# A Nanobody on the Lid Domain of a ChlI/MoxR AAA Protein: Mutations Across the Interface

## The starting design and how it sits

The target was a ChlI/MoxR AAA lid domain-containing protein from Acidobacteriota, and the binder was a nanobody. Structures and binding effects alike were calculated; nothing here was measured in a laboratory. Residues are numbered sequentially along each chain, not by an antibody scheme.

Target: MQQGFEARDIDSMGLTTLPPDLLAQAQAEVKSVKVEPALFQYIVQIARRTRDWPSLSLGASPRAAISLMVIVRAMAAMDARDYIIPDDVKTAALPVLRHRVVLKPEADLEGLTSDLIISDILKAVEVPK

Starting design: DVQLVESGGGLVQPGGSLRLSCAASGDTSDIKYEGWYRQAPGKQRELVATIILGEITEYADSVKGRFTISRDNAKNTVYLQMNSLRPEDTAVYYCNAYYLNIGGIPYDYWGQGTLVTVSS

The two are predicted to dock like this:
């Protein structure tokens, strides 16, 4: 893990090419990031709650959980961790989900936004310890 | 390369049962999402059931309590147990497996489909 991918390493390599070994090492490091079973459940539950939330006419598909998983592993690796934490999920949930939900017309007219609704969902889903 | 082969479809009376199988071959190590979809004539394909990471299951409301998705890791096979079948369950059933790489490129694998007919 000590040869892991870091943003500074990418920037410092110059502008001509990225060495193939560095890219492969970065991908392997992200793939090796551990996700505890309880955090998998948390990710799935967040996506599930978008599908039964009162203010949404369309929720995120179950595949959104996979998108969240990929992004939180990358976030942990960029933070030099080989495990994810609940804050990674909370941080990734907004950008991942905001484009995968559709508000009901009345919620839209009341001034609600995807971000506000997703934030409420995050408050409603129990965070694992 | 991943290949999915469905089996177990057929003709059944209302109230009957069928078990669909989806055998996977090839490099399946990165697949984290597997599911069953169905498409009735003249309708859009719809999600029936999913199993995520071999453990976390989800079902369409129309099949909850009647259908069960499960996985046999040793056989690399996903099952859909369909009980209390109704005429509206008549459709071609498709197995699906899904992988999203770190660059955001989706790899979406589908079987050929197996026909289930529930006739009164």
């Amino acid at each position: 893990m000590q040869q892991g991918f870091e943003a500074r390493d990418i920037d410092s390599m110059g502008l001509t090419t990225l060495p193939p070994d560095l890219l492969a090492q970065a991908q392997a490091e992200v793939k090796s990031v551990k996700v505890e079973p309880a955090l998998f459940q948390y990710i799935v539950q967040i996506a599930r709650r978008t599908r039964d939330w009162p203010s949404l006419s369309l929720g995120a598909s179950p595949r959104a959980a996979i998108s969240l998983m990929v992004i939180v592993r990358a976030m942990a690796a960029m933070d030099a961790r080989d495990y994810i934490i609940p804050d990674d999920v909370k941080t990734a949930a907004l950008p991942v989900l905001r484009h995968r939900v559709v508000l009901k017309p009345e919620a839209d007219l009341e001034g609600l936004t995807s971000d506000l609704i997703i934030s409420d969902i995050l408050k409603a889903v129990e965070v694992p310890k | 390369d991943v290949q999915l082969v469905e089996s177990g479809g057929g003709l059944v009376q209302p109230g009957g049962s069928l078990r669909l199988s989806c055998a996977a071959s090839g490099d399946t190590s990165d697949i984290k999402y597997e599911g069953w979809y169905r498409q009735a004539p003249g309708k859009q394909r719809e999600l029936v059931a999913t199993i995520i990471l071999g453990e976390i299951t989800e079902y369409a409301d129309s099949v909850k309590g009647r259908f069960t998705i499960s996985r046999d890791n040793a056989k690399n096979t996903v099952y859909l147990q369909m009980n209390s079948l109704r005429p509206e369950d008549t459709a071609v059933y498709y197995c699906n497996a899904y992988y999203l790489n770190i660059g955001g490129i989706p790899y979406d694998y589908w079987g050929q489909g197996t026909l289930v007919t529930v006739s009164s």

The nanobody sat on helices of the target, using all three CDR loops. In CDR1, Tyr33 lay against target Pro62, Arg63 and Ile66. In CDR2, Ile52, Leu53 and Ile56 covered target Phe40, Gln41 and Val44, while Glu58 formed salt bridges with target Arg48 and Arg51. In CDR3, Tyr98 rested on target Arg63 and Ile66, Leu100 on Ser67 and Val70, and Ile102 on Gln27 and Val30. Asn96 and Asp108 both engaged target Arg63, by a hydrogen bond and a salt bridge. The surface was thus greasy in places and rich in positive charge.

## CDR1 and CDR3 over the Pro62–Ile66 stretch

The first mutant carried Y99D, in CDR3. Tyr99 had no steady contact with the target. The mutant came out behind the starting design in the prediction, by a clear margin, and was dropped. Asp99 could not be placed with confidence, and the contacts do not explain the loss.

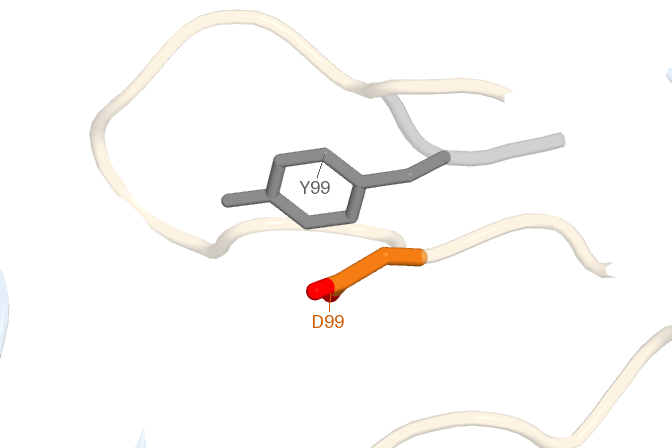
Close-up of Y99D, with the old side chain in gray and the new one in orange; no target residue is close enough to be drawn. Only one of the repeated predictions is pictured each time, with dashes for its possible hydrogen bonds; the description keeps to bonds found in a majority of the models.

The second mutant, Y33E/Y99D, was also built on the starting design. Tyr33 lay against target Pro62, Arg63 and Ile66; Tyr99 had no steady partner. This pair was expected to be a far weaker binder, and was not kept. Neither new side chain had a reliable position. Because Y99D alone had cost less, Y33E probably added to the harm, perhaps through loss of the aromatic ring.

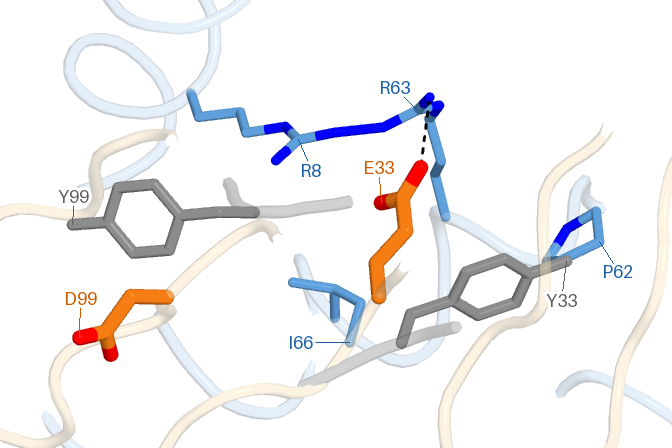
Close-up of Y33E/Y99D, with target Arg8, Pro62, Arg63 and Ile66.

The next mutant combined K32D in CDR1 with G103L in CDR3. Lys32 only grazed target Ile66, and Gly103 had no steady contact. Computed binding went up by a large margin, so K32D/G103L became the best design so far. Asp32 formed a salt bridge with target Lys31, Leu103 settled on target Leu23, and Ile102 gained contact with target Ala26. Added charge pairing and added greasy contact are both plausible reasons, but the two mutations were not separated.

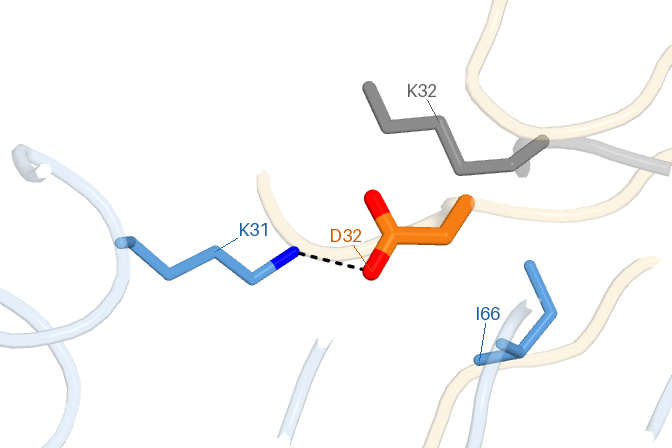
Close-up of K32D, with target Lys31 and Ile66.

On that design, Y33E was tried again, now with L100V in CDR3. Tyr33 still covered target Pro62, Arg63 and Ile66, and Leu100 touched Ser67. The mutant was much less likely to bind, by the model, and was set aside. Glu33 did form a salt bridge with target Arg63 and kept contact with Ile66, but lost Pro62; Val100 moved to Ile66. Glu58 gained Pro62, while Ile52 lost Val44. The new charge pair apparently did not make up for the other changes, though the blame cannot be divided between the mutations.

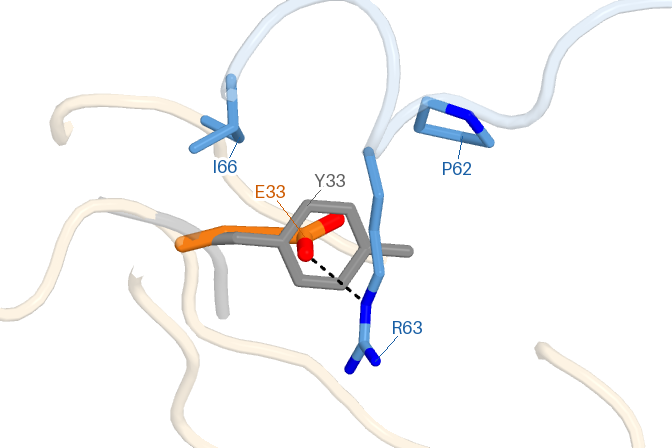
Close-up of Y33E, with target Pro62, Arg63 and Ile66.

## CDR1 beside Lys31 and CDR3 beside Arg63

D32Y replaced the CDR1 aspartate that formed a salt bridge with target Lys31. The mutant was predicted to destabilize the complex strongly, and Asp32 stayed. Tyr32 actually gained contacts, resting on target Ile66 and Met69 and hydrogen-bonding to Arg73. The backbone of Thr57 also hydrogen-bonded to Arg48, while Leu47 lost Pro62. Loss of the negative charge beside Lys31 is a likely reason.

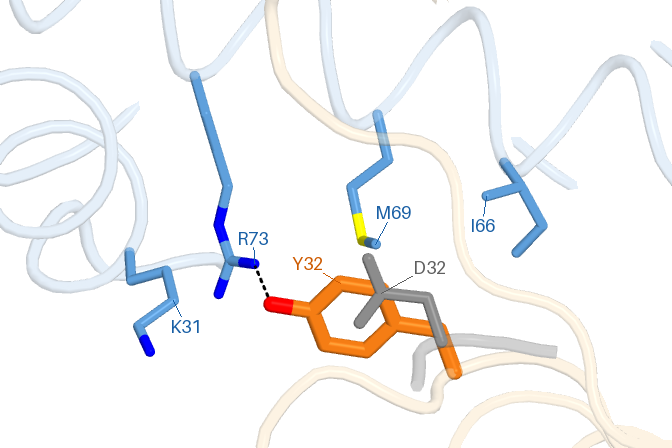
Close-up of D32Y, with target Lys31, Ile66, Met69 and Arg73.

Y98R changed the CDR3 tyrosine that lay on target Arg63 and Ile66. Computed binding went down sharply, and the mutation was not carried forward. The model gave Arg98 no dependable position. The likely cost was the aromatic ring, replaced by a positive charge near Arg63.

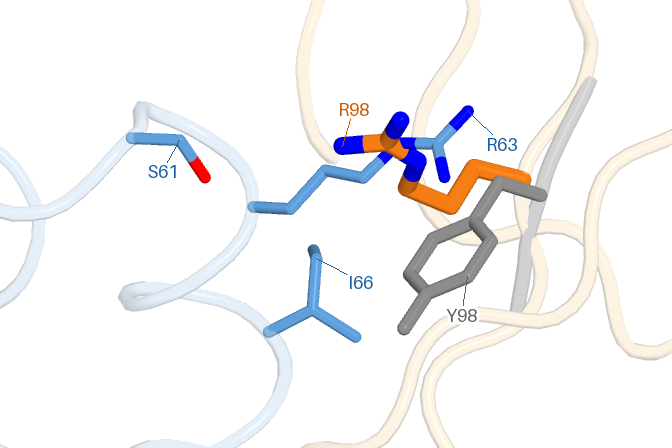
Close-up of Y98R, with the variant laid onto the earlier design's pose and target Ser61, Arg63 and Ile66 drawn.

Y98E/L100F altered two CDR3 residues: Tyr98, on target Arg63 and Ile66, and Leu100, on Ser67. The pair was expected to be a much weaker binder, and the best design so far was unchanged. Neither new residue was placed reliably. A negative charge at 98 might have been expected to suit Arg63, so loss of the ring may matter more, but L100F could also have contributed.

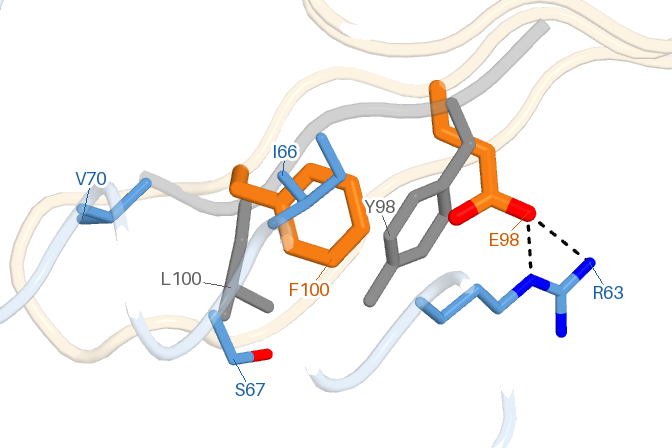
Close-up of Y98E/L100F, with target Arg63, Ile66, Ser67 and Val70.

## CDR2 along Phe40 and Val44, and its neighbors

I56Y/Y98F joined a CDR2 mutation to one in CDR3. Ile56 covered target Phe40, Gln41 and Val44; Tyr98 lay on Arg63 and Ile66. The mutant came out level with the best design so far in the prediction, so it was not adopted. Tyr56 kept the old contacts and its side chain hydrogen-bonded to the backbone of Pro37, while Phe98 kept both of its partners. Asp32 reached Met69, Thr57's backbone hydrogen-bonded to Arg48, and Ile52 swapped Val44 for Ile66. Retained aromatic and greasy contact fits the even result.

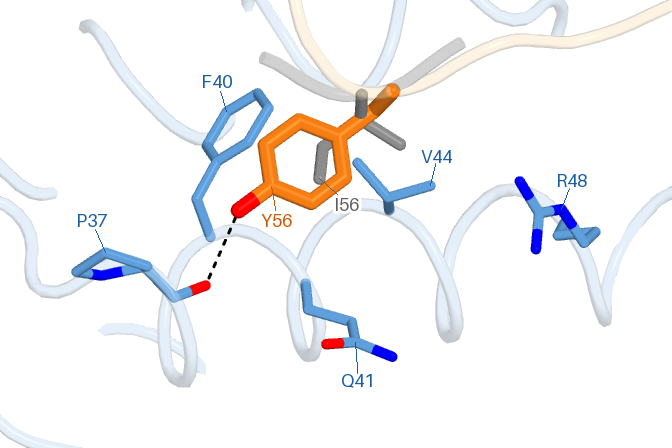
Close-up of I56Y, with target Pro37, Phe40, Gln41, Val44 and Arg48.

D32A trimmed the CDR1 aspartate, which was paired with target Lys31, to a small neutral side chain. By the model, the mutant was far less likely to bind, and it was rejected. Ala32 touched Ile66 but could not form the salt bridge, and Leu53 lost Met69. Missing negative charge is again the simplest reading.

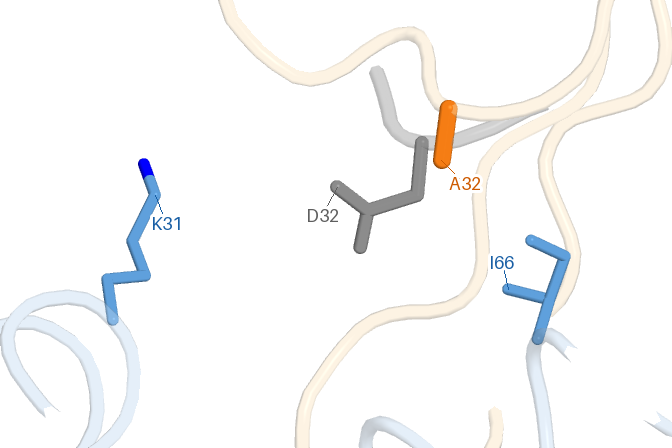
Close-up of D32A, with target Lys31 and Ile66.

D32F/T50Y brought aromatic residues to CDR1 and CDR2. Asp32 held its salt bridge with target Lys31, and Thr50 made only marginal contact with Pro62. The mutant was predicted to destabilize the complex by a large margin and was discarded. Neither aromatic side chain had a trustworthy position. Loss of charge at 32 may have contributed, but the added bulk at 50 was not tested separately.

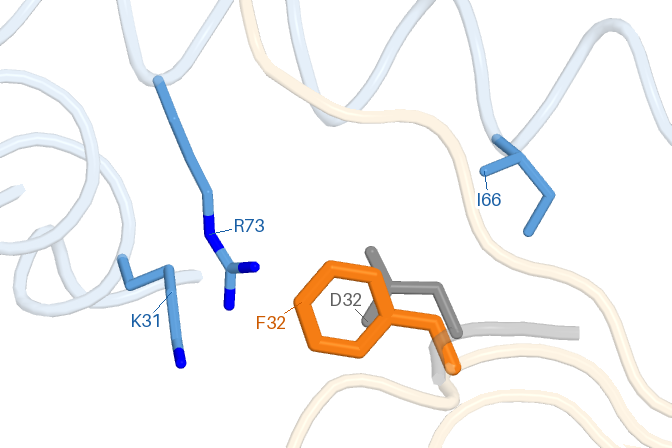
Close-up of D32F, with target Lys31, Ile66 and Arg73.

E55S shortened a CDR2 side chain that sat at the edge of target Phe40. The mutant was predicted to stabilize the complex, by a clear but not large margin. It was carried forward, making K32D/E55S/G103L the best design so far. Ser55 had the same slight contact with Phe40, so the contacts do not account for the gain; removing a charge from beside a greasy ring may have helped.

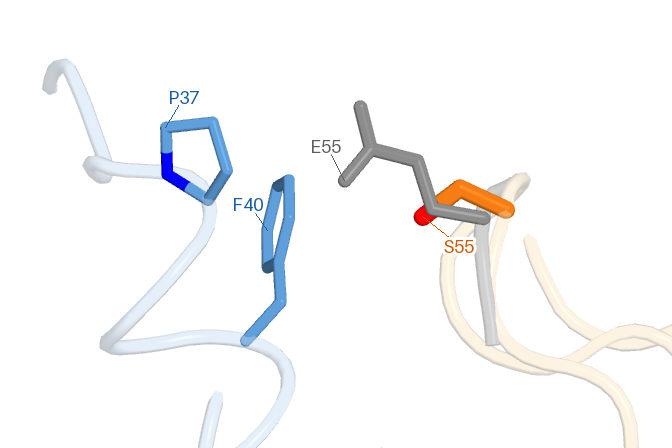
Close-up of E55S, with target Pro37 and Phe40.

## CDR1 and CDR3 around Ile66

In the updated design, Asp32 was modelled against target Ile66, without a listed salt bridge to Lys31. D32L/Y98T changed it together with Tyr98, which lay on Arg63 and Ile66. The pair came out far behind in the prediction and was dropped. Neither replacement was placed with confidence. Loss of the charge and loss of the ring are both possible causes.

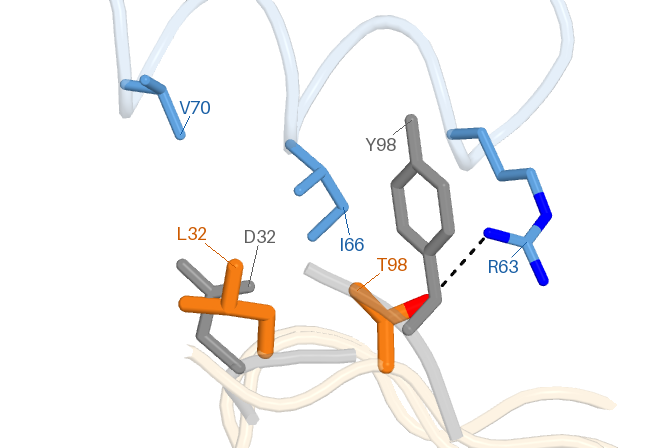
Close-up of D32L/Y98T, with target Arg63, Ile66 and Val70.

D32E lengthened the same CDR1 side chain, then resting on target Ile66, while keeping its charge. Computed binding was essentially unchanged, so Asp32 was retained. Glu32 formed a salt bridge with target Arg73 instead. The preserved negative charge probably explains the tolerance.

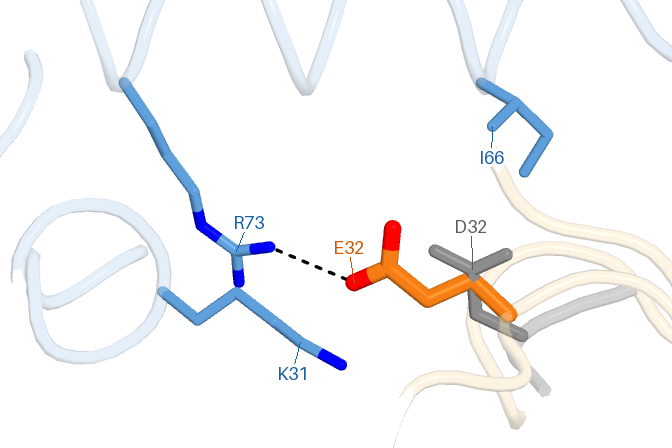
Close-up of D32E, with target Lys31, Ile66 and Arg73.

D32K put back the lysine of the starting design in place of the aspartate on target Ile66. It was expected to be a far weaker binder and was turned down. Lys32 made only a glancing contact with Ile66, and Ile102 lost its backbone hydrogen bond to Gln27. A positive charge probably sits poorly near Lys31 and Arg73.

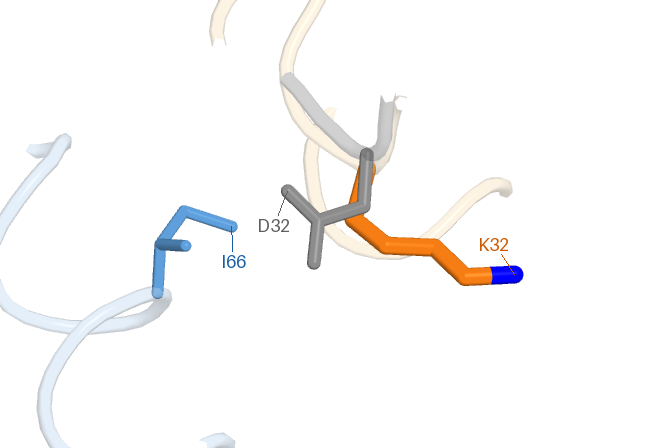
Close-up of D32K, with target Ile66.

S29Y/L100W enlarged one residue in CDR1 and one in CDR3. Ser29's backbone hydrogen-bonded to target Lys31, and Leu100 lay on Ser67 and Val70. Computed binding fell steeply, and neither mutation was kept. Both new side chains lacked a reliable position. Excess bulk is a plausible cause, but the pair does not show where.

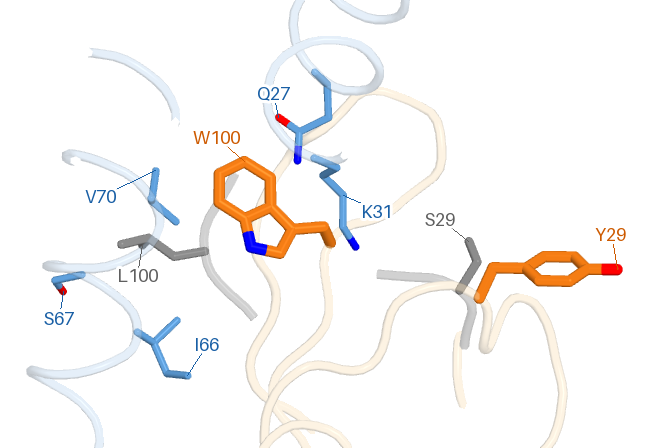
Close-up of S29Y/L100W, with the variant laid onto the earlier design's pose and target Gln27, Lys31, Ile66, Ser67 and Val70 drawn.

Y98K replaced the CDR3 tyrosine on target Arg63 and Ile66 with a flexible, charged chain. The mutant was much less likely to bind, by the model, and Tyr98 remained. Lys98 had no dependable placement. As with Y98R, the ring was lost and a positive charge was brought near Arg63.

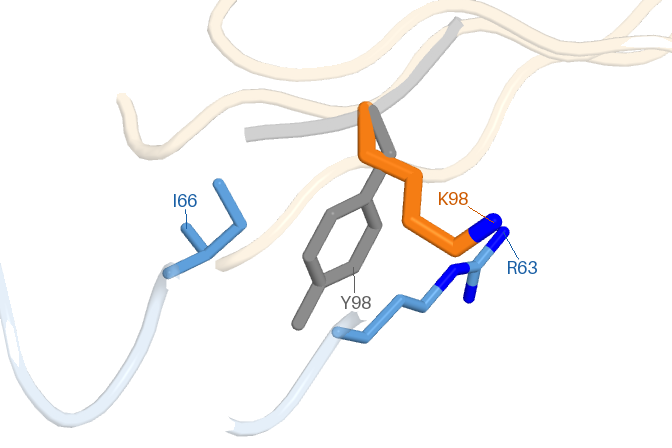
Close-up of Y98K, with the variant laid onto the earlier design's pose and target Arg63 and Ile66 drawn.

The best design overall was therefore K32D/E55S/G103L, predicted to bind far better than the starting design.

Final design: DVQLVESGGGLVQPGGSLRLSCAASGDTSDIDYEGWYRQAPGKQRELVATIILGSITEYADSVKGRFTISRDNAKNTVYLQMNSLRPEDTAVYYCNAYYLNILGIPYDYWGQGTLVTVSS

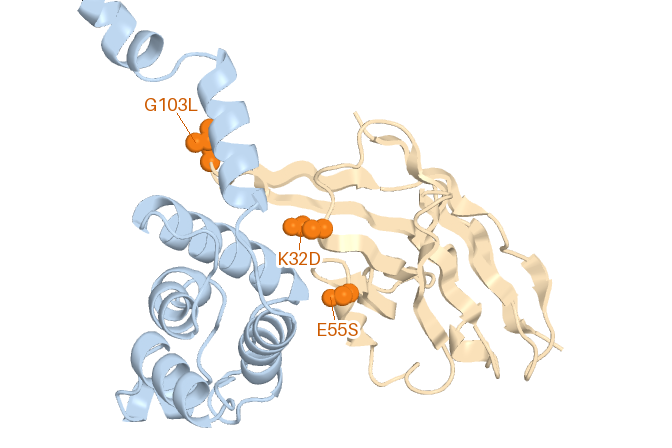
The whole final complex, with the target in pale blue, the binder in pale orange and the side chains that differ from the start as orange spheres.

## What this target wants from a binder

The predictions favor a negative side chain at position 32, near target Lys31 and Arg73. Aspartate and glutamate scored alike, while alanine, tyrosine and lysine each fell far behind on their own. Since restoring lysine was so costly, K32D probably supplied much of the early gain; the share due to Leu103, on target Leu23, remains unknown.

At position 98, the predictions favor an aromatic ring over target Arg63 and Ile66. Phenylalanine was tolerated alongside I56Y, whereas arginine and lysine alone were strongly disfavored. Tyr33 also appears worth keeping, although glutamate there was only tried with other mutations. At 56, isoleucine or tyrosine seems able to cover Phe40 and Val44.

Leu100 is best left alone for now: valine, phenylalanine and tryptophan all appeared in much weaker mutants, but never by themselves. Serine is favored over glutamate at 55, and aspartate is disfavored at 99, though contacts explain neither result. Glu58 and Asp108 pair with target arginines in the final model; they were never varied, so their importance is only an inference. Overall, the predictions favor negative charge near the basic residues and greasy or aromatic cover over Phe40, Val44 and Ile66, and they warn against trading that cover for charge.